Substitutions at the interface of an antibody Fv with a hemerythrin-domain protein

The starting design was an antibody Fv modelled against a largely helical surface of a hemerythrin HHE cation binding domain-containing protein from Eubacteriales. All structures and changes in binding were computational predictions, unconfirmed by measurement.

Target sequence: METMEMIHKEHRNIEAVLRVLKKEIVSLAIDQRVDKVMWAMSLAFIKDSVIDFHHLREREYFREYKLISLYESSSEMLHTITEYHELVKFQYNKLVECWNLYQEGQTLARFNVMEEGEKLIHLLGASMLLEEKLFNLTTHECIVK

Starting design: VH: QVQLQESGPGLVKPSETLSLTCTVSGFSVSKLNIHWVRQAPGKGLEWLGVIENEENKEYNTPFTSRLTISVDTSKNQFSLKLSSVTAADTAVYYCARLRPSPGDHWGQGTLVTVSS VL: EIVLTQSPDFQSVTPKEKVTITCRASQSVYVPLHWYQQKPDQSPKLLIKHAFVLMSGIPSRFSGSGSGTDFTLTINSLEAEDAATYYCQQDYSGLLTFGQGTKLEIK

The two are predicted to dock like this:
Amino acid sequence: METMEMIHKEHRNIEAVLRVLKKEIVSLAIDQRVDKVMWAMSLAFIKDSVIDFHHLREREYFREYKLISLYESSSEMLHTITEYHELVKFQYNKLVECWNLYQEGQTLARFNVMEEGEKLIHLLGASMLLEEKLFNLTTHECIVK
Amino acid sequence: QVQLQESGPGLVKPSETLSLTCTVSGFSVSKLNIHWVRQAPGKGLEWLGVIENEENKEYNTPFTSRLTISVDTSKNQFSLKLSSVTAADTAVYYCARLRPSPGDHWGQGTLVTVSS
Amino acid sequence: EIVLTQSPDFQSVTPKEKVTITCRASQSVYVPLHWYQQKPDQSPKLLIKHAFVLMSGIPSRFSGSGSGTDFTLTINSLEAEDAATYYCQQDYSGLLTFGQGTKLEIK
């Protein structure tokens, strides 16, 4: 199935957007410089393409893997991935809240934008690493069967 | 619900082999990923290794030459053997299921004293 | 090997005060950094997972923060029952490591 290839490609796209978001967060927090188009595109991508699409597809794929898995280590990875996806939703909403406060004129909110944004970036990074580790295990399990 | 209980000799002479068992109830050992951790008196936690099955186990680097961790599915037990012990191996030994969710499970620990 | 260095090693604290314990990793560990509490003569107990997520049943006076290499555990208003040794632990790599521990005592 080509699902694994699509997910790896989606991870490379997510990483590219996260690099853009990191630069925008630093520019805001340090220089108070805002590229409104990049902010809108990055936030929309994370909401629509990652949270509401990529994560849903991953959980569907892993649900089928979990049904055939014989190992607690693999089921624990899936559980952690699911938890990271829920934390990503929470951190996304926190980032948006801080971003809205900044746009409403609360200039010190830029430091909260940096803090919540870094948490979101690190969560997505940790999730993708664990997701790829679990994908590799599904490949080996299929070969053995 | 998983329950873990360590058992062992309590006292071991220097240069001998320390042997411990971790008895599991409420779940099959063939489905568990179990860690061994020790704690010398007044000291911190030291990770020794992990086992899921005989083909999938890892040891902390300083212990690779002396430590063997194994599983016996017929007895629903994990085992630890540490060879050539010295006083530095005196510790409380734990078997533990270390996972963030739904949470960790530790045995109560068993003290092993290495003394002549 | 990823080394975790905690600070301080020991702290004597007055009840109701705020306590901060730090954990520094020798290289970035992202988010899989966890905090354990160990009371005297007891097994360790997972307190905070994923750097900042409280385990079920843990009082809200505990919080965790940080990412990458520098992490903190905070107790906002210390209670007498919080006297314990606290350990950070990473599982980012395939080999687990614990910090050396931070012992809290009540004045």

Binder residues carry the prefix H: (heavy) or L: (light), target residues carry none, and numbering is sequential along each chain. The heavy chain sat over the stretch from Y71 to H79, making mostly polar contacts. The light chain covered E83, Y84 and L87 and the helical face from H122 to L129. Each mutant was compared with its parent sequence, the best design up to that point.

The first mutant, H:E52D, shortened a CDR-H2 glutamate that lay against Y71 and hydrogen-bonded to S73 and the backbone of E72 and S73. Of the two, the parent sequence was by far the better predicted binder. The mutant could not be placed reliably on the target, perhaps because aspartate, one methylene shorter, lacked the necessary reach.

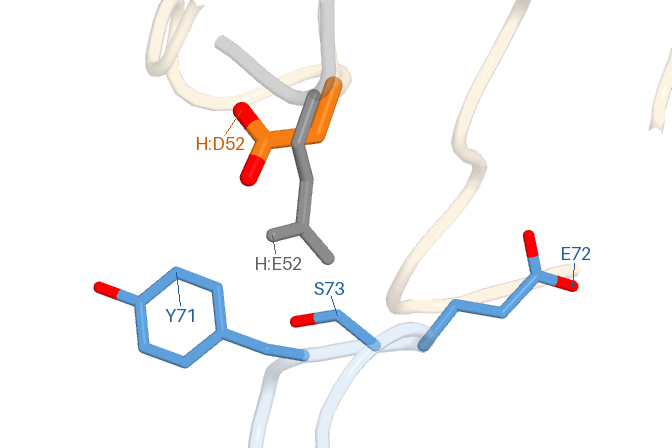
H:E52D is overlaid on the parent pose near Y71, E72 and S73, with the old side chain gray, the new one orange and target residues blue. Only one of the repeated predictions is pictured each time, with dashes for its possible hydrogen bonds; the description keeps to bonds found in a majority of the models.

H:N33F replaced a CDR-H1 asparagine whose backbone hydrogen-bonded to E72. In silico, the substitution lowered affinity sharply. No dependable pose emerged, and a phenyl ring may have been too bulky for this polar site.

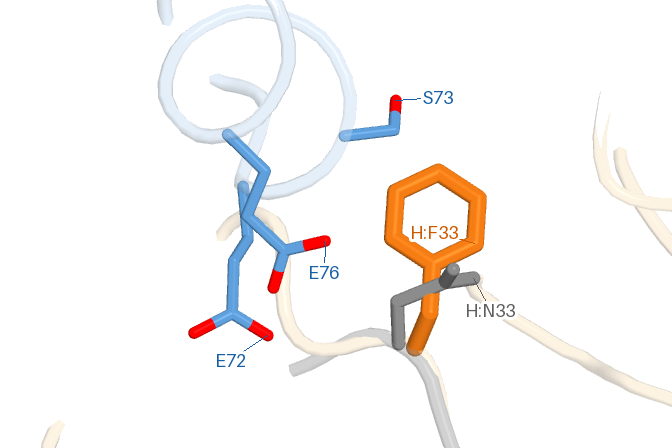
H:N33F is overlaid on the parent pose near E72, S73 and E76.

H:P102R altered a CDR-H3 proline that had no consistent contact with the target. The mutant ranked far above the parent sequence in predicted binding and was carried forward. The arginine formed a salt bridge with E76, hydrogen-bonded to S75 and lay against H79, while the backbone of H:S101 gained a bond to E76. A long cation apparently suited this acidic patch, and removing proline may also have let the loop settle closer.

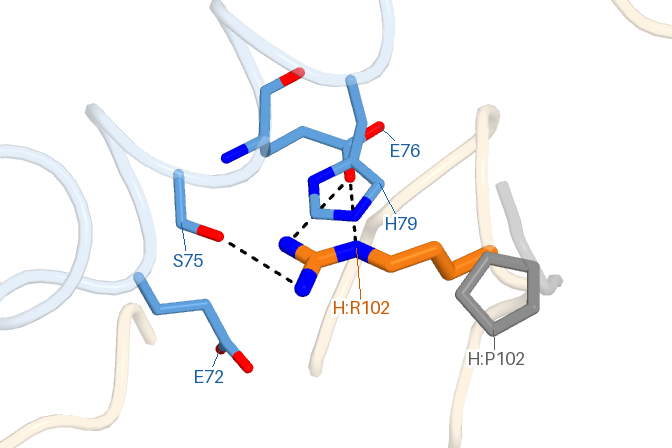
H:P102R is shown with E72, S75, E76 and H79.

H:R102K exchanged that arginine, with its contacts to S75, E76 and H79, for lysine. The computed call was flat binding, and arginine was retained. Lysine kept only the H79 contact, which suggested that positive charge or the absence of proline mattered more than the individual bonds.

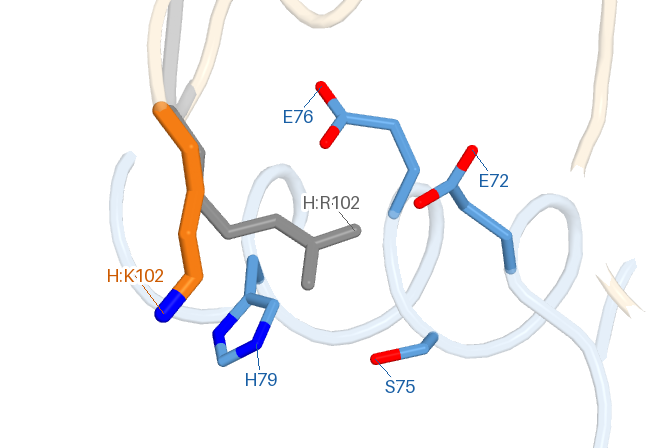
H:R102K is shown with E72, S75, E76 and H79.

H:S101R enlarged the neighbouring serine, which touched H79 and bonded to E76 through both backbone and hydroxyl. Predicted affinity declined steeply. The arginine retained only the H79 contact, while H:R99 lost its salt bridge to E72 and H:R102 its bond to S75. The small hydroxyl side chain probably helped seat the loop in a way that extra positive charge could not replace.

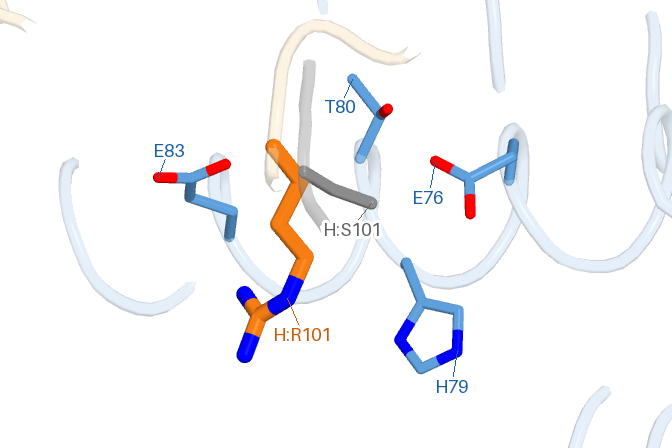
H:S101R is shown with E76, H79, T80 and E83.

L:G94D added an acid at a CDR-L3 glycine that only grazed K133. Between parent and mutant, the better predicted binder was the mutant, which became the parent sequence. The aspartate formed a salt bridge with K133, probably gaining by pairing a charge that the binder had left unused.

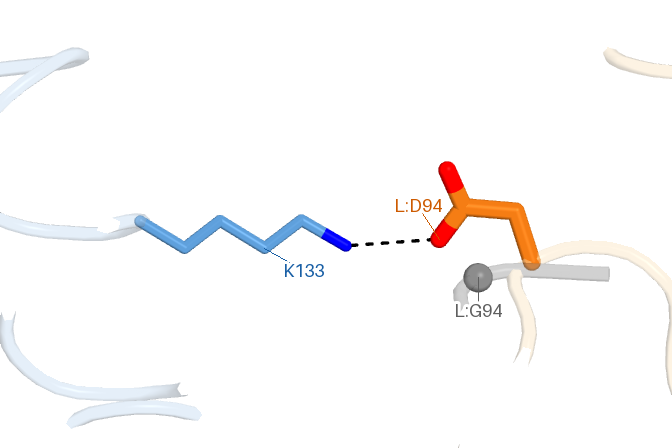
L:G94D is shown with K133.

H:R99Y replaced a CDR-H3 arginine that paired with E72 and rested against E76. By computation, the substitution lowered affinity. Tyrosine touched both glutamates but could form no salt bridge, and H:E52 lost its bonds to the target backbone. Aromatic packing seemed a poor exchange for charge here.

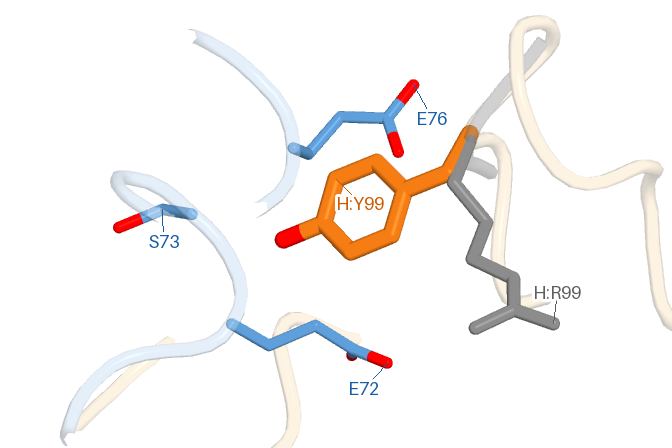
H:R99Y is shown with E72, S73 and E76.

H:S101D put aspartate in place of the serine that bonded to E76 and touched H79. The mutant was predicted to rank far below the parent sequence. Aspartate gained a hydrogen bond to H79 but lost both bonds to E76, which it probably repelled. With either charge disfavoured, serine's fit to E76 appeared to be what counted.

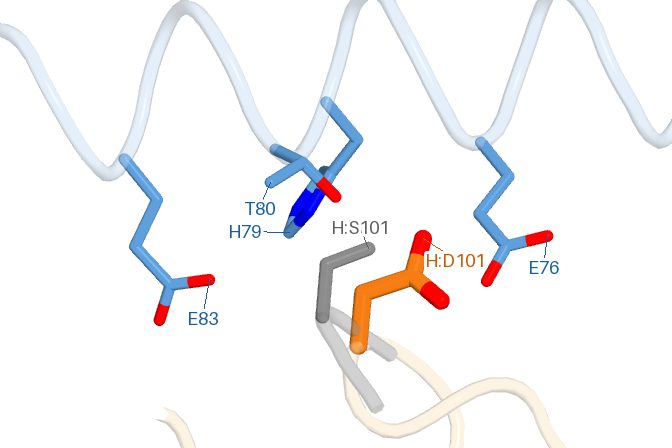
H:S101D is shown with E76, H79, T80 and E83.

H:R97Y changed the other CDR-H3 arginine salt-bridged to E72. The prediction was that binding went down. Tyrosine hydrogen-bonded to E72 and H:R102 gained a salt bridge to it, but H:R99 lost its own and H:N33 disengaged. The rearranged network apparently did not make up for the missing cation.

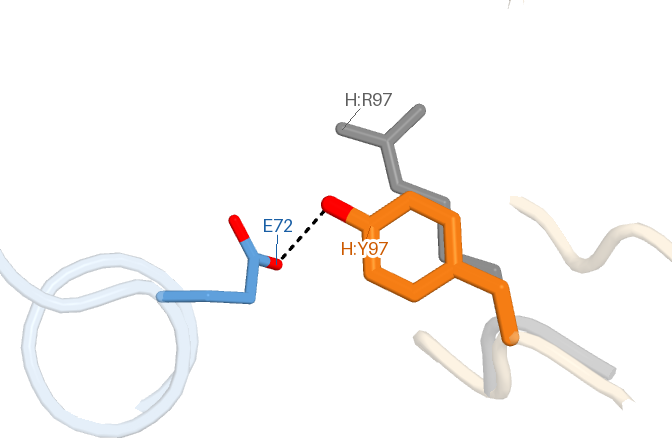
H:R97Y is shown with E72.

H:N33A trimmed the asparagine that lay against E72 and bonded to it through the backbone. Predicted affinity held steady, and the parent sequence was kept. Alanine preserved the backbone bond. Taken with the phenylalanine mutant, this suggested that the position needed a small residue more than an amide.

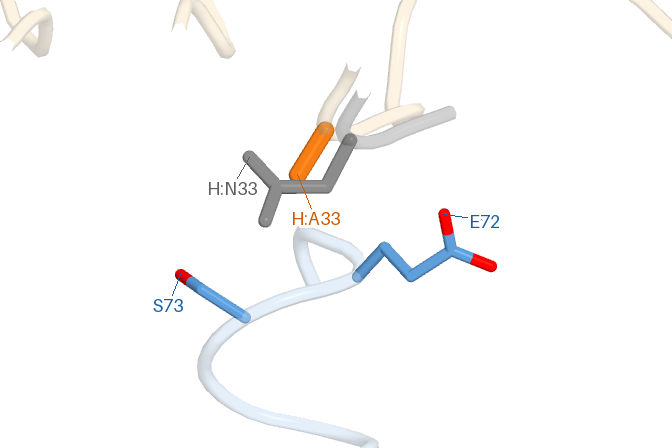
H:N33A is shown with E72 and S73.

H:E52Q neutralized the glutamate contacting Y71, E72 and S73. Neither parent nor mutant was the better predicted binder, so glutamate stayed. Glutamine lost the bonds to the target backbone but still touched Y71 and bonded to S73. Set beside aspartate, it implied that length mattered more than charge.

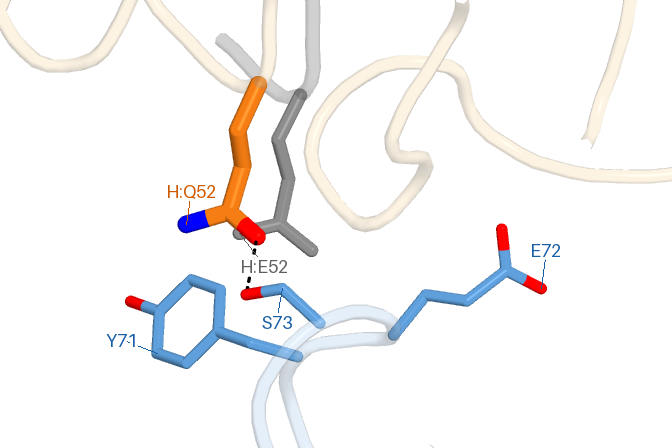
H:E52Q is shown with Y71, E72 and S73.

L:K49H replaced a framework lysine that formed a salt bridge with E83. In the model, affinity fell greatly. Histidine, shorter and mostly uncharged, made no lasting contact, and CDR-H3 lost interactions with E72, E76 and H79. The lysine may therefore have helped position both chains.

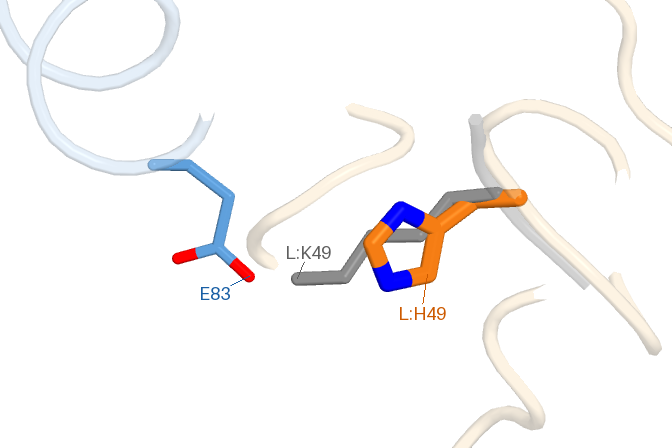
L:K49H is shown with E83.

H:K31R changed a CDR-H1 lysine in marginal contact with E72. The mutant ranked alongside the parent sequence in predicted binding and was not adopted. Arginine lay against L70, bonded to its backbone and made a main-chain bond with E72, while L:G68 lost a bond to H122. The contacts did not clearly explain the absence of a gain.

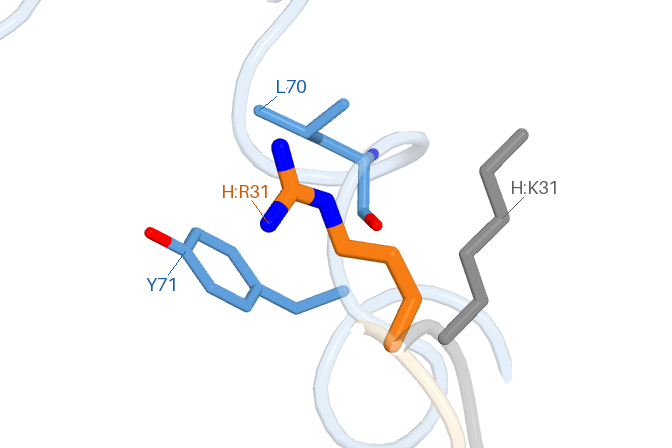
H:K31R is shown with L70 and Y71.

L:D91S removed a CDR-L3 acid with no persistent target contact. Computed binding was flat, and the parent sequence stood. Serine did not engage the target either, which probably accounted for the tolerance despite some shifted contacts elsewhere.

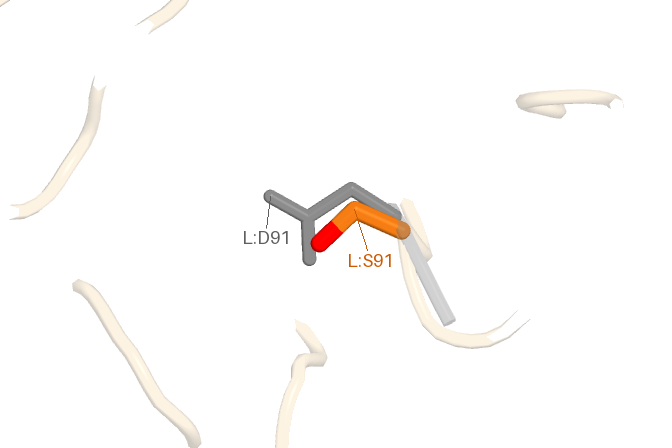
L:D91S is shown with no target residue near enough to draw.

L:P32M replaced a CDR-L1 proline that only brushed Y84 and A126. Predicted affinity improved, and the substitution was carried forward. Methionine nestled against A126, L129 and L130, while H:S101 gained contact with T80 and L:F52 with K119. Its flexible nonpolar side chain probably filled a hydrophobic patch beyond proline's reach.

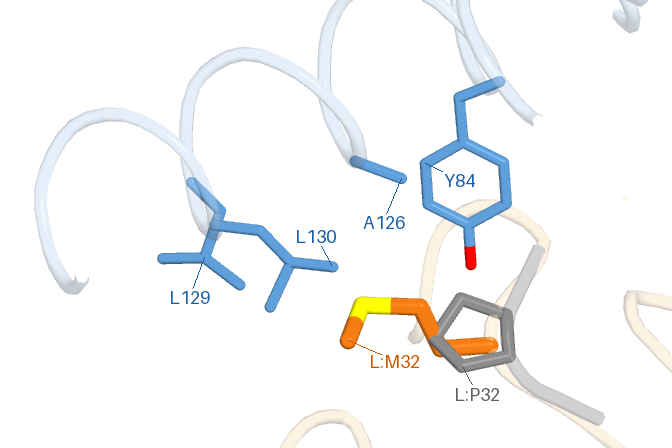
L:P32M is shown with Y84, A126, L129 and L130.

L:Y30L changed a CDR-L1 tyrosine lying along H122, G125, A126 and L129. Of the two sequences, neither was predicted to bind better, and tyrosine was kept. Leucine held all these contacts except L129, so an aliphatic side chain seemed sufficient to cover the helix.

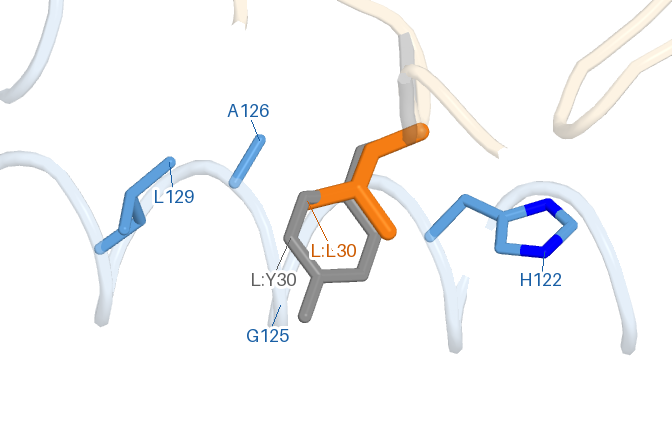
L:Y30L is shown with H122, G125, A126 and L129.

L:V31W enlarged the adjacent valine, which sat among Y84, H122 and L123. In silico, the substitution reduced affinity severely. The complex could not be modelled with confidence, plausibly because an indole did not fit the space that valine occupied between the helices.

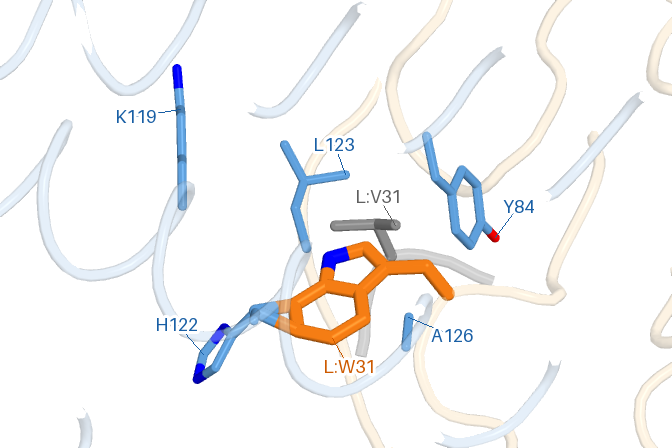
L:V31W is overlaid on the parent pose near Y84, K119, H122, L123 and A126.

The best design overall was H:P102R/L:G94D/L:P32M. It ranked far above the starting design in predicted binding, and its interface was modelled with confidence.

Final design: VH: QVQLQESGPGLVKPSETLSLTCTVSGFSVSKLNIHWVRQAPGKGLEWLGVIENEENKEYNTPFTSRLTISVDTSKNQFSLKLSSVTAADTAVYYCARLRPSRGDHWGQGTLVTVSS VL: EIVLTQSPDFQSVTPKEKVTITCRASQSVYVMLHWYQQKPDQSPKLLIKHAFVLMSGIPSRFSGSGSGTDFTLTINSLEAEDAATYYCQQDYSDLLTFGQGTKLEIK

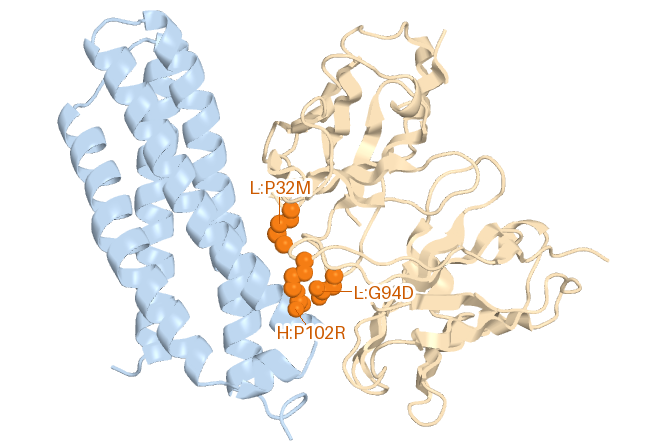
The final complex is shown with the target pale blue, the binder pale orange and side chains differing from the start as orange spheres.

Overall, the predictions favoured a binder that complemented the target's charges and filled its hydrophobic helical face. The acidic patch at E72 and E76 was best met by arginines at H:97 and H:99, arginine or lysine at H:102, and serine at H:101. Lysine at L:49 paired with E83, and aspartate at L:94 with K133. H:52 called for the reach of glutamate or glutamine. On the nonpolar face, the models preferred methionine at L:32, a compact valine at L:31, and tyrosine or leucine at L:30, while H:31 and L:91 tolerated the substitutions tried. They disfavoured large aromatics at H:33 and L:31, either charge at H:101, a shortened side chain at H:52, and loss of the cations facing E72 and E83.